Mutations in a nanobody against a Microbacterium cupin

Target, a cupin type-2 domain-containing protein from an unclassified Microbacterium (possibly one domain of it): MTTDSSRLIAAGTRDLEEQNPFREGRIAPAKAMDGPGFKLRHLAFDAGVVMREHSAPVPLLLHVASGRVLLRIDDAEHELLPGAVFYIAPKVPHEVEASEPSRLLLTLIG

Starting nanobody (VHH): QVQLVESGGGLVQAGGSLRLSCAASRSIKNLNFSGWYRQAPGKQRELVADITHRGRLIYADSVKGRFTIARDNAKNTAYLQMNSLKPEDTAVYYCNAFVAGGVFEILWGQGTQVTVSS

In silico complex, binder last:
Amino acid sequence: MTTDSSRLIAAGTRDLEEQNPFREGRIAPAKAMDGPGFKLRHLAFDAGVVMREHSAPVPLLLHVASGRVLLRIDDAEHELLPGAVFYIAPKVPHEVEASEPSRLLLTLIG
Amino acid sequence: QVQLVESGGGLVQAGGSLRLSCAASRSIKNLNFSGWYRQAPGKQRELVADITHRGRLIYADSVKGRFTIARDNAKNTAYLQMNSLKPEDTAVYYCNAFVAGGVFEILWGQGTQVTVSS
Repeated sequence: MTTDSSRLIAAGTRDLEEQNPFREGRIAPAKAMDGPGFKLRHLAFDAGVVMREHSAPVPLLLHVASGRVLLRIDDAEHELLPGAVFYIAPKVPHEVEASEPSRLLLTLIG
Repeated sequence: QVQLVESGGGLVQAGGSLRLSCAASRSIKNLNFSGWYRQAPGKQRELVADITHRGRLIYADSVKGRFTIARDNAKNTAYLQMNSLKPEDTAVYYCNAFVAGGVFEILWGQGTQVTVSS
């Protein structure tokens, strides 16, 4: 591969499904892209799967591409639907639960 | 940097046993062992054995009753005990892990060859 000035990672949710199928009873992780100054992760949650409390050392944008998740952060619970985008500051603990099969795109900056 | 290292592969006769190990190079918070996989020549990589987030054990149908997965969290080590081996089990075996948090790192081992002769 030569150096690219742009890259299509996924044209839509069908591409995401093909690239990273759900796995029974767990999170299926995929490295969508490591770029200059950012990392993009694709996490596919089976229904009922919980990513227990964790944090990132850098700013994080959490995007819901499909499904429905509950984000627990700062003693609050947020229901996030497809198209939702949520900002999480560095080192802030949070937990994510998928109520149905769900796909998250996480952009880590820095 | 963290690396996953598989070991325990080799050549064994049909009906024999091998025990695979997968170790992280150092202790990591929130390391999620994602399972044992294998890839035979000309085939896609397939899941062999897994432990779900709730502790349920999952095995591919072709290995149920013959393979046993185990984990030693204190040593960041996962094991795959393979009994009653068949020539069809011949493949490169990989372990996979995911760090939930940090930069969400995805780790694969280099693989260990298992060859079962008839």

The site lay across target strands and neighbouring loops. In the starting model, the binder's CDR1, CDR2 and framework Y37 met the charged target loop from R23 to R26. CDR3 lay against a largely hydrophobic surface formed by target P29, L43, M51, L106 and L108, bordered by R41 and H54. All structures and outcomes here were model predictions, untested by experiment.

Numbering is sequential along each chain and follows no antibody scheme. Every mutation was in the binder, and the starting design served as the first lead.

1. Binding was assessed for R to S at position 54 (CDR2) with E to D at position 105 (CDR3); the mutant was predicted to bind more strongly than the current lead. Position 54 had no stable contact before or after, and D105 only grazed target R41, so the contacts did not explain the gain. Both mutations were carried forward.

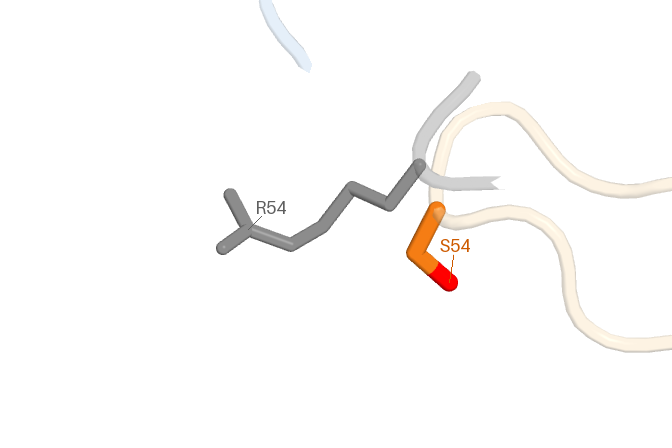
R to S at position 54, with no target residue near enough to draw; in the close-ups, old side chains are gray, new ones orange and target residues blue. In every panel, a dashed line is a polar contact in that particular model; only those that persist from model to model count as bonds in the text.

2. The predicted affinity conferred by T to N at position 52 and I to N at position 58, both in CDR2, roughly equalled that of the current lead. N52 still rested on target G25 and added a hydrogen bond to the backbone of E24, while N58 gave up the isoleucine's packing against E24. Gain and loss may have cancelled. Neither mutation was kept.

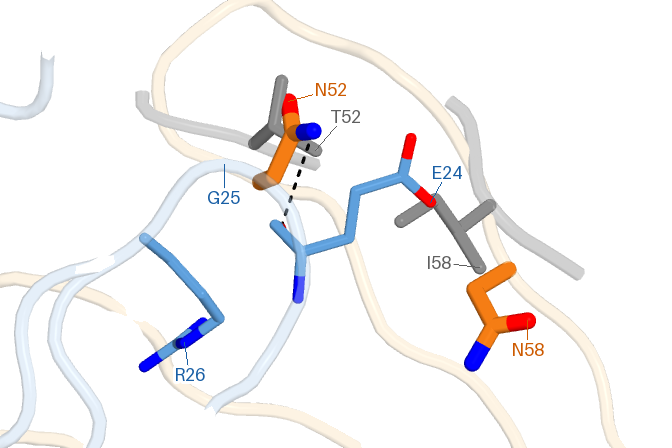
T to N at position 52 and I to N at position 58, with target E24, G25 and R26.

3. With H to D at position 53 (CDR2) and V to G at position 103 (CDR3), predicted recognition of the target improved. H53 had made a backbone hydrogen bond with target G25 and leaned on R26, whereas D53 held no stable contact. V103 had packed against target K39 and bonded to R41 through its backbone; G103 only brushed them. These losses offered no explanation for the improvement. The mutant became the current lead.

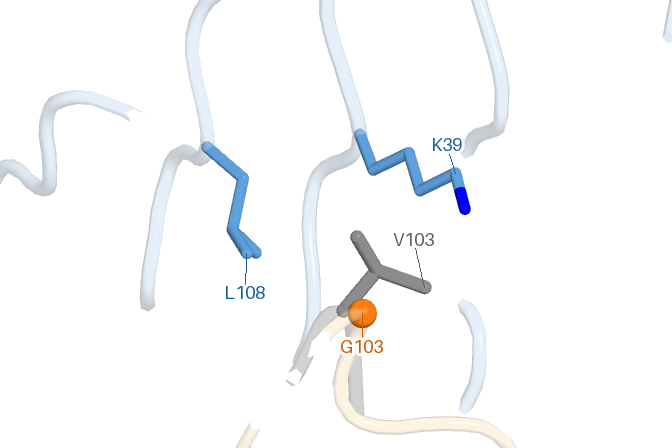
V to G at position 103, with target K39 and L108.

4. The mutant with D to F at position 50 (CDR2) and I to S at position 106 (CDR3) was predicted to bind far less strongly than the current lead. No reliable bound arrangement emerged. D50 had formed salt bridges with target R23 and R26, which phenylalanine cannot make, and I106 had covered target P29, A30 and K31. Either loss could have contributed, and the pair was discarded.

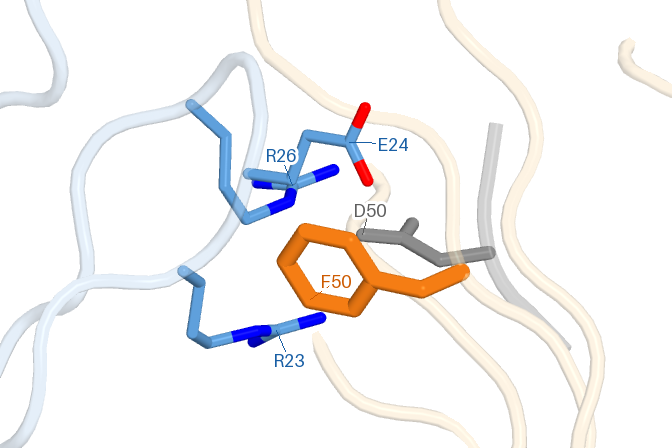
D to F at position 50, overlaid on the earlier design's pose, with target R23, E24 and R26.

5. The computed affinity conferred by D to W at position 53 and F to V at position 104 (CDR3) trailed that of the current lead by a wide margin. The model could not place this mutant with confidence. F104 had sat among target R41, M51, H54, L106 and L108, a pocket that valine was probably too short to fill. The bulky tryptophan replaced a residue with no stable contact, and its share was unknown. The lead stood.

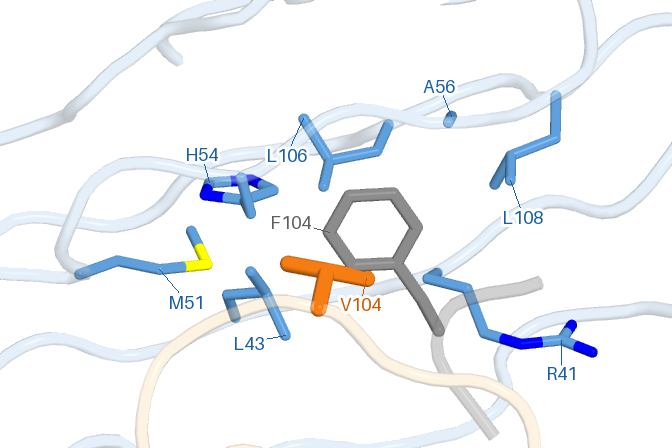
F to V at position 104, with target R41, L43, M51, H54, A56, L106 and L108.

6. When G to A at position 35 (CDR1) and F to W at position 104 were made, predicted recognition deteriorated sharply. Position 35 only skimmed target R23 in either form. W104 kept the backbone hydrogen bond to target R41, but packed toward I27, P29 and L43 and lost H54, L106 and L108. Binder F98 also lost target L43, and binder A100 lost target M51. The larger ring seemed to sit outside the original pocket and disturb its neighbours, though the alanine was not tested alone. Both mutations were dropped.

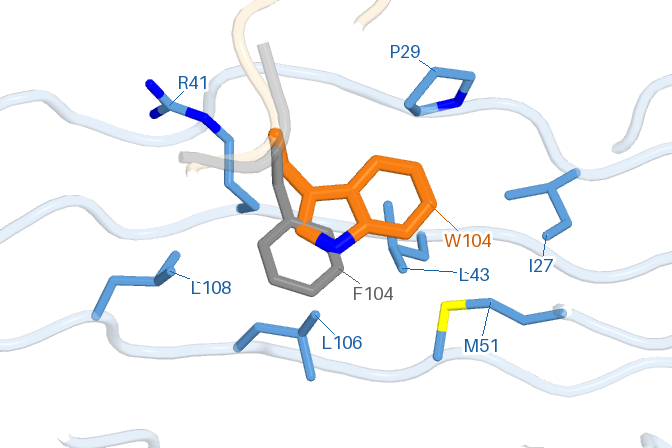
F to W at position 104, with target I27, P29, R41, L43, M51, L106 and L108.

7. Binding was assessed for D to Q at position 50 with F to K at position 104; the mutant was predicted to bind much more weakly than the current lead. Its placement on the target was uncertain. Glutamine removed the charge that had paired with target R23 and R26, and lysine offered a positive charge to a greasy pocket beside target R41. Both were plausible liabilities, and neither was kept.

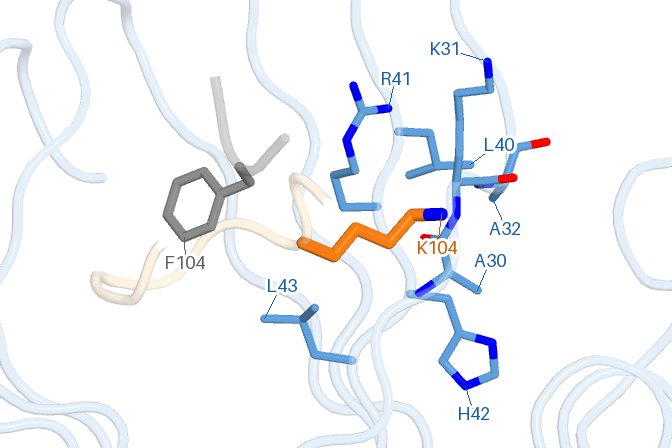
F to K at position 104, overlaid on the earlier design's pose, with target A30, K31, A32, L40, R41, H42 and L43.

8. The predicted affinity conferred by N to Q at position 30 (CDR1) and G to N at position 102 (CDR3) fell far below that of the current lead. Position 30 stayed in marginal contact around target H54. G102 had made a backbone-to-backbone hydrogen bond with target S55, but N102 only grazed S55 and P57, and binder A100 came off target M51. Glycine adopts backbone angles that other residues find costly, and this bond may have required them. The lead was unchanged.

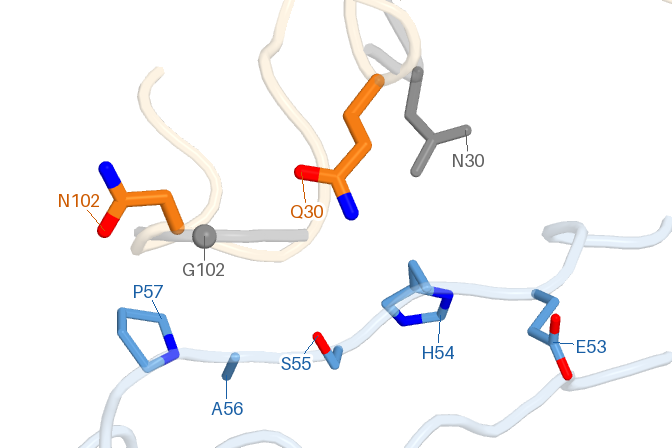
G to N at position 102 and N to Q at position 30, with target E53, H54, S55, A56 and P57.

9. With D to W at position 50 and A to Y at position 100 (CDR3), modelled recognition deteriorated greatly. No dependable complex was obtained. Tryptophan could not replace the salt bridges to target R23 and R26, and tyrosine may have been too large where alanine had fitted against target M51. The two effects could not be separated, and the mutant was set aside.

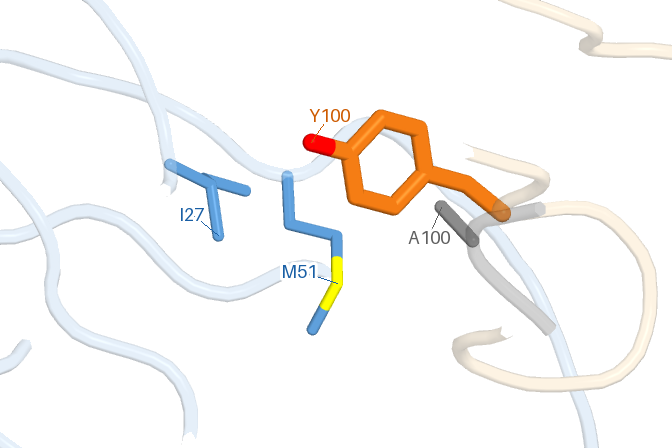
A to Y at position 100, overlaid on the earlier design's pose, with target I27 and M51.

10. The mutant with T to P at position 52 and D to L at position 53 was predicted to bind far less strongly than the current lead. It too lacked a convincing docked position. T52 had rested on target G25, while D53 had no lasting contact. Proline restricts the backbone and may have reshaped CDR2, although exchanging a charge for leucine could also have mattered. Neither mutation was retained.

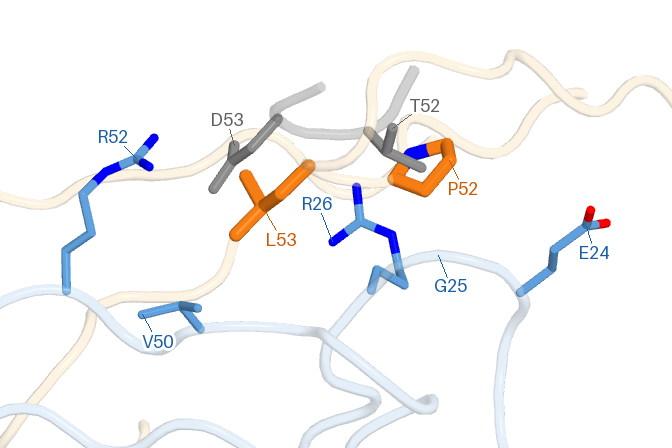
D to L at position 53 and T to P at position 52, overlaid on the earlier design's pose, with target E24, G25, R26, V50 and R52.

11. The predicted affinity conferred by S to I at position 34 (CDR1) and F to Y at position 104 greatly exceeded that of the current lead. Y104 preserved the phenylalanine's packing and its backbone bond to target R41, and added hydrogen bonds to target H54 and H94. Its hydroxyl appeared to find polar partners without displacing the ring.

I34 lost the serine's hydrogen bonds to target R23 and R26, and the nearby contacts rearranged. Binder F33 now packed on target R26 and P29, and binder Y37 on target R23, while binder D50 kept only its salt bridge to target R26. The tyrosine offered the more direct explanation, but neither mutation was isolated. Both were carried forward.

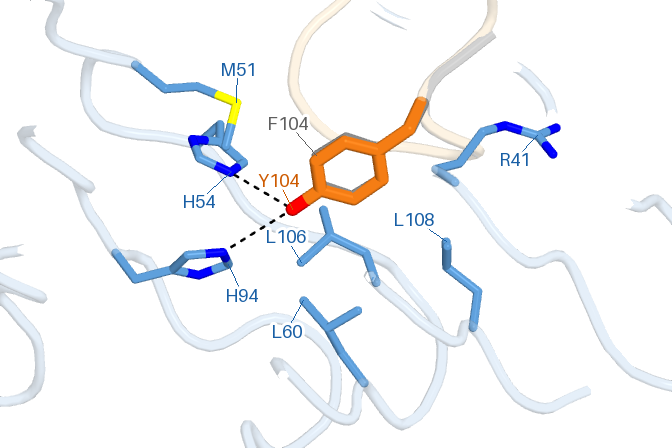
F to Y at position 104, with target R41, M51, H54, L60, H94, L106 and L108.

12. When D to N at position 53 and G to S at position 101 (CDR3) were made, predicted recognition deteriorated markedly. D53 had only brushed target R52, whereas N53 packed on target R26 and V49 and bonded to the backbone of V50. Position 101 remained at the fringe of target H54 and S55. Binder R56 and I58 moved from target G25 to E24. The contacts did not clearly account for so large a drop, and the lead stood.

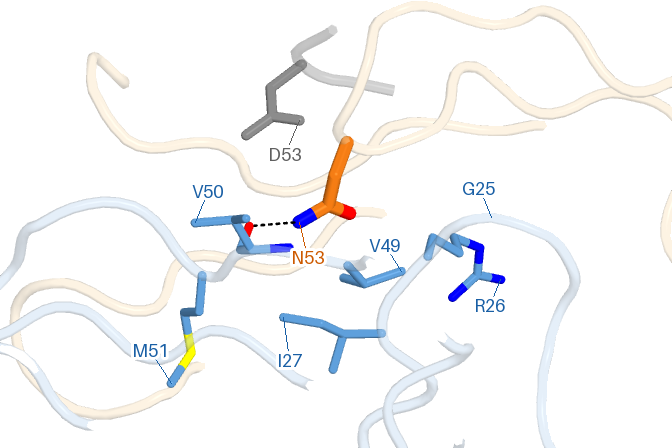
D to N at position 53, with the old binder overlaid on the new pose, beside target G25, R26, I27, V49, V50 and M51.

13. Binding was assessed for N to D at position 30 with F to L at position 33 (CDR1); the mutant was predicted to bind much less strongly than the current lead. N30 had packed against target H54, and F33 against target R26 and P29. Neither replacement held a stable contact. A flat aromatic ring can lie against arginine and proline, which leucine probably did less well, though the new charge at position 30 may have shared the blame. Both were dropped.

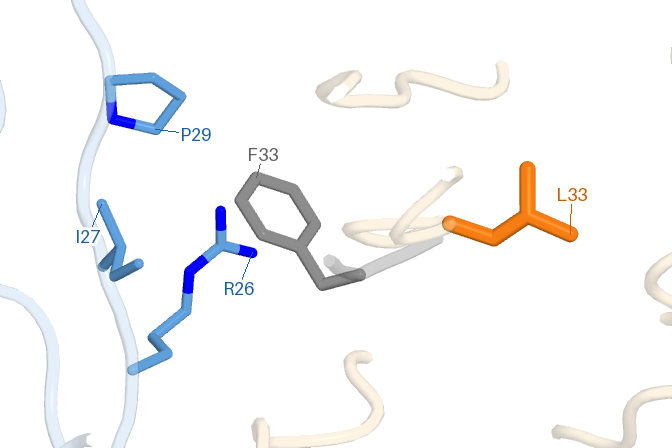
F to L at position 33, with target R26, I27 and P29.

14. The computed affinity conferred by G to S at position 101 and G to Y at position 102 trailed that of the current lead. S101 stayed peripheral, and Y102 lost the backbone bond to target S55, only skimming P57. Binder A100 lost target M51, and binder G103 lost the backbone bond it made to target R41 in the current lead. A new salt bridge from binder D53 to target R52 evidently did not compensate. The CDR3 tip again seemed to prefer glycine, and the lead was unchanged.

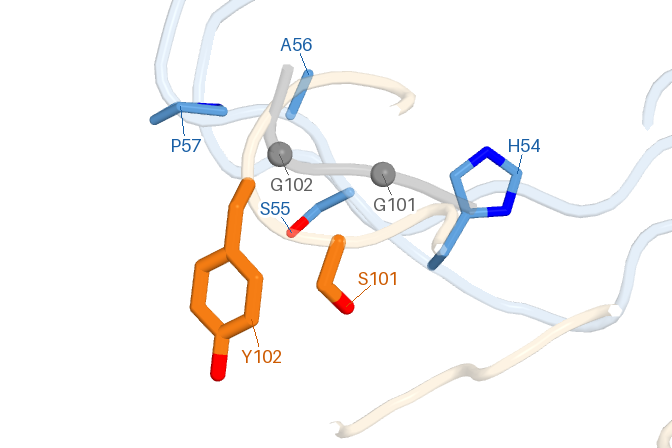
G to Y at position 102 and G to S at position 101, with target H54, S55, A56 and P57.

15. With F to G at position 98 (CDR3) and G to R at position 102, predicted recognition deteriorated severely. F98 had covered target I27, P29, L43 and M51, and glycine left no side chain to do so. R102, like the other replacements there, lost the backbone bond to target S55. The binder shifted on the target, plausibly because two anchors went at once. The mutant was discarded.

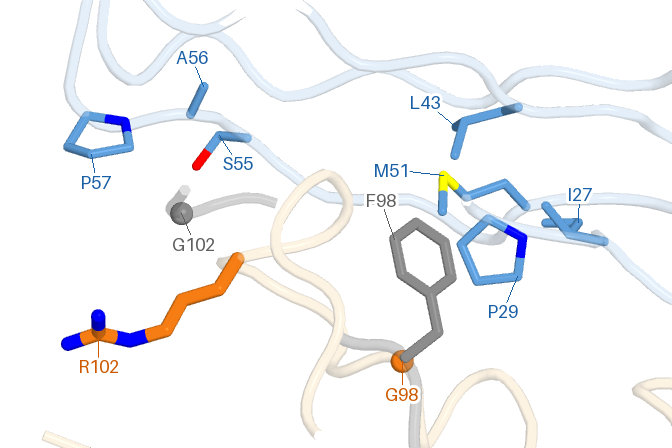
F to G at position 98 and G to R at position 102, with target I27, P29, L43, M51, S55, A56 and P57.

16. The mutant with G to D at position 103 and I to G at position 106 was predicted to bind about as strongly as the current lead. D103 kept the backbone bond to target R41 and added packing and a salt bridge with target K39. G106 gave up the isoleucine's packing on target P29, A30 and K31. The charge pair may have offset that loss. I106 thus appeared dispensable in this setting, which cast more suspicion on position 50 in mutant 4. Neither mutation was kept.

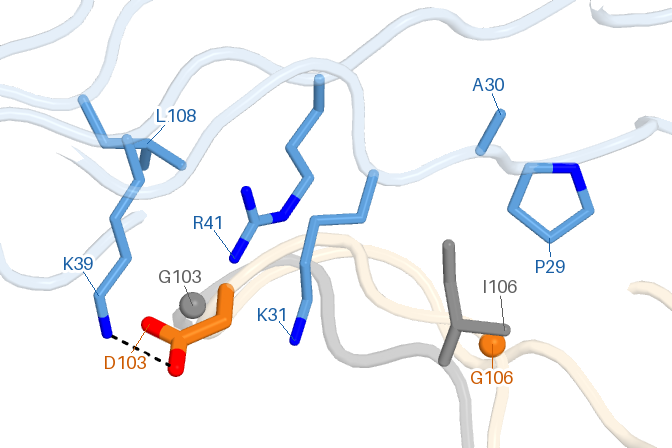
G to D at position 103 and I to G at position 106, with target P29, A30, K31, K39, R41 and L108.

17. The predicted affinity conferred by S to I at position 54 and Y to I at position 104 trailed that of the current lead. Position 54 only grazed target R52 either way. I104 retained target R41, L106 and L108, but lost the packing on M51 and H54 and the hydrogen bonds to H54 and H94. A branched aliphatic side chain apparently filled only part of the pocket. The lead stood.

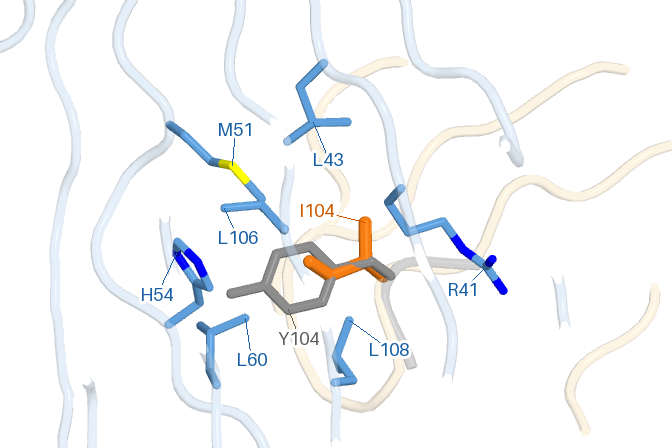
Y to I at position 104, with target R41, L43, M51, H54, L60, L106 and L108.

Mutant 11 was the best design overall. It carried I34, D53, S54, G103, Y104 and D105, had a confidently modelled interface, and was predicted to bind far more strongly than the starting nanobody.

Final sequence: QVQLVESGGGLVQAGGSLRLSCAASRSIKNLNFIGWYRQAPGKQRELVADITDSGRLIYADSVKGRFTIARDNAKNTAYLQMNSLKPEDTAVYYCNAFVAGGGYDILWGQGTQVTVSS

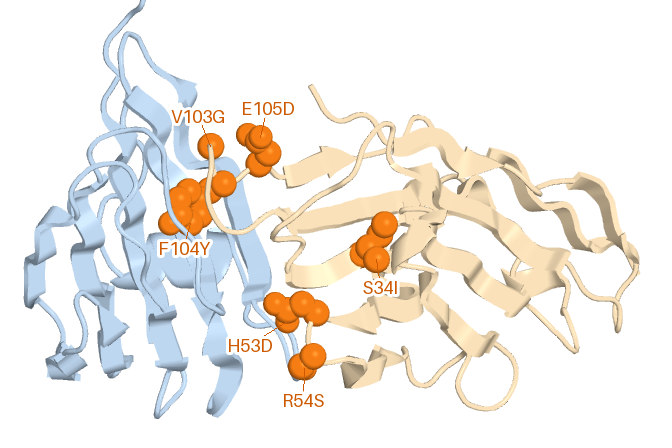
The whole final complex, with the target pale blue, the binder pale orange and the side chains that differ from the start as orange spheres.

The predictions favored an interface carried mainly by CDR3, although mutations always came in pairs and each preference was therefore an inference. Binder position 104 was best served by tyrosine, with its ring among target R41, M51, H54, L106 and L108 and hydrogen bonds to H54 and H94. Phenylalanine fitted the same pocket, while mutants with tryptophan, valine, isoleucine or lysine fared worse. Beside it, the models favored a large hydrophobic F98 over target I27, P29, L43 and M51, a small A100 against target M51, and G102 for the backbone bond to target S55. Position 103 accepted glycine or an aspartate paired with target K39, and I106 supplied packing that seemed replaceable.

At the target's arginine-bearing loop, the predictions favored an acidic D50 and an aromatic F33 against target R26, with binder Y37 bonding to target R23 and R26. Aspartate was also preferred at position 53, for reasons the contacts left unclear. The changes to avoid were removing the charge at position 50, losing the rings at 33, 98 or 104, adding side chains at 101 or 102, and possibly introducing bulk at 100 or proline at 52.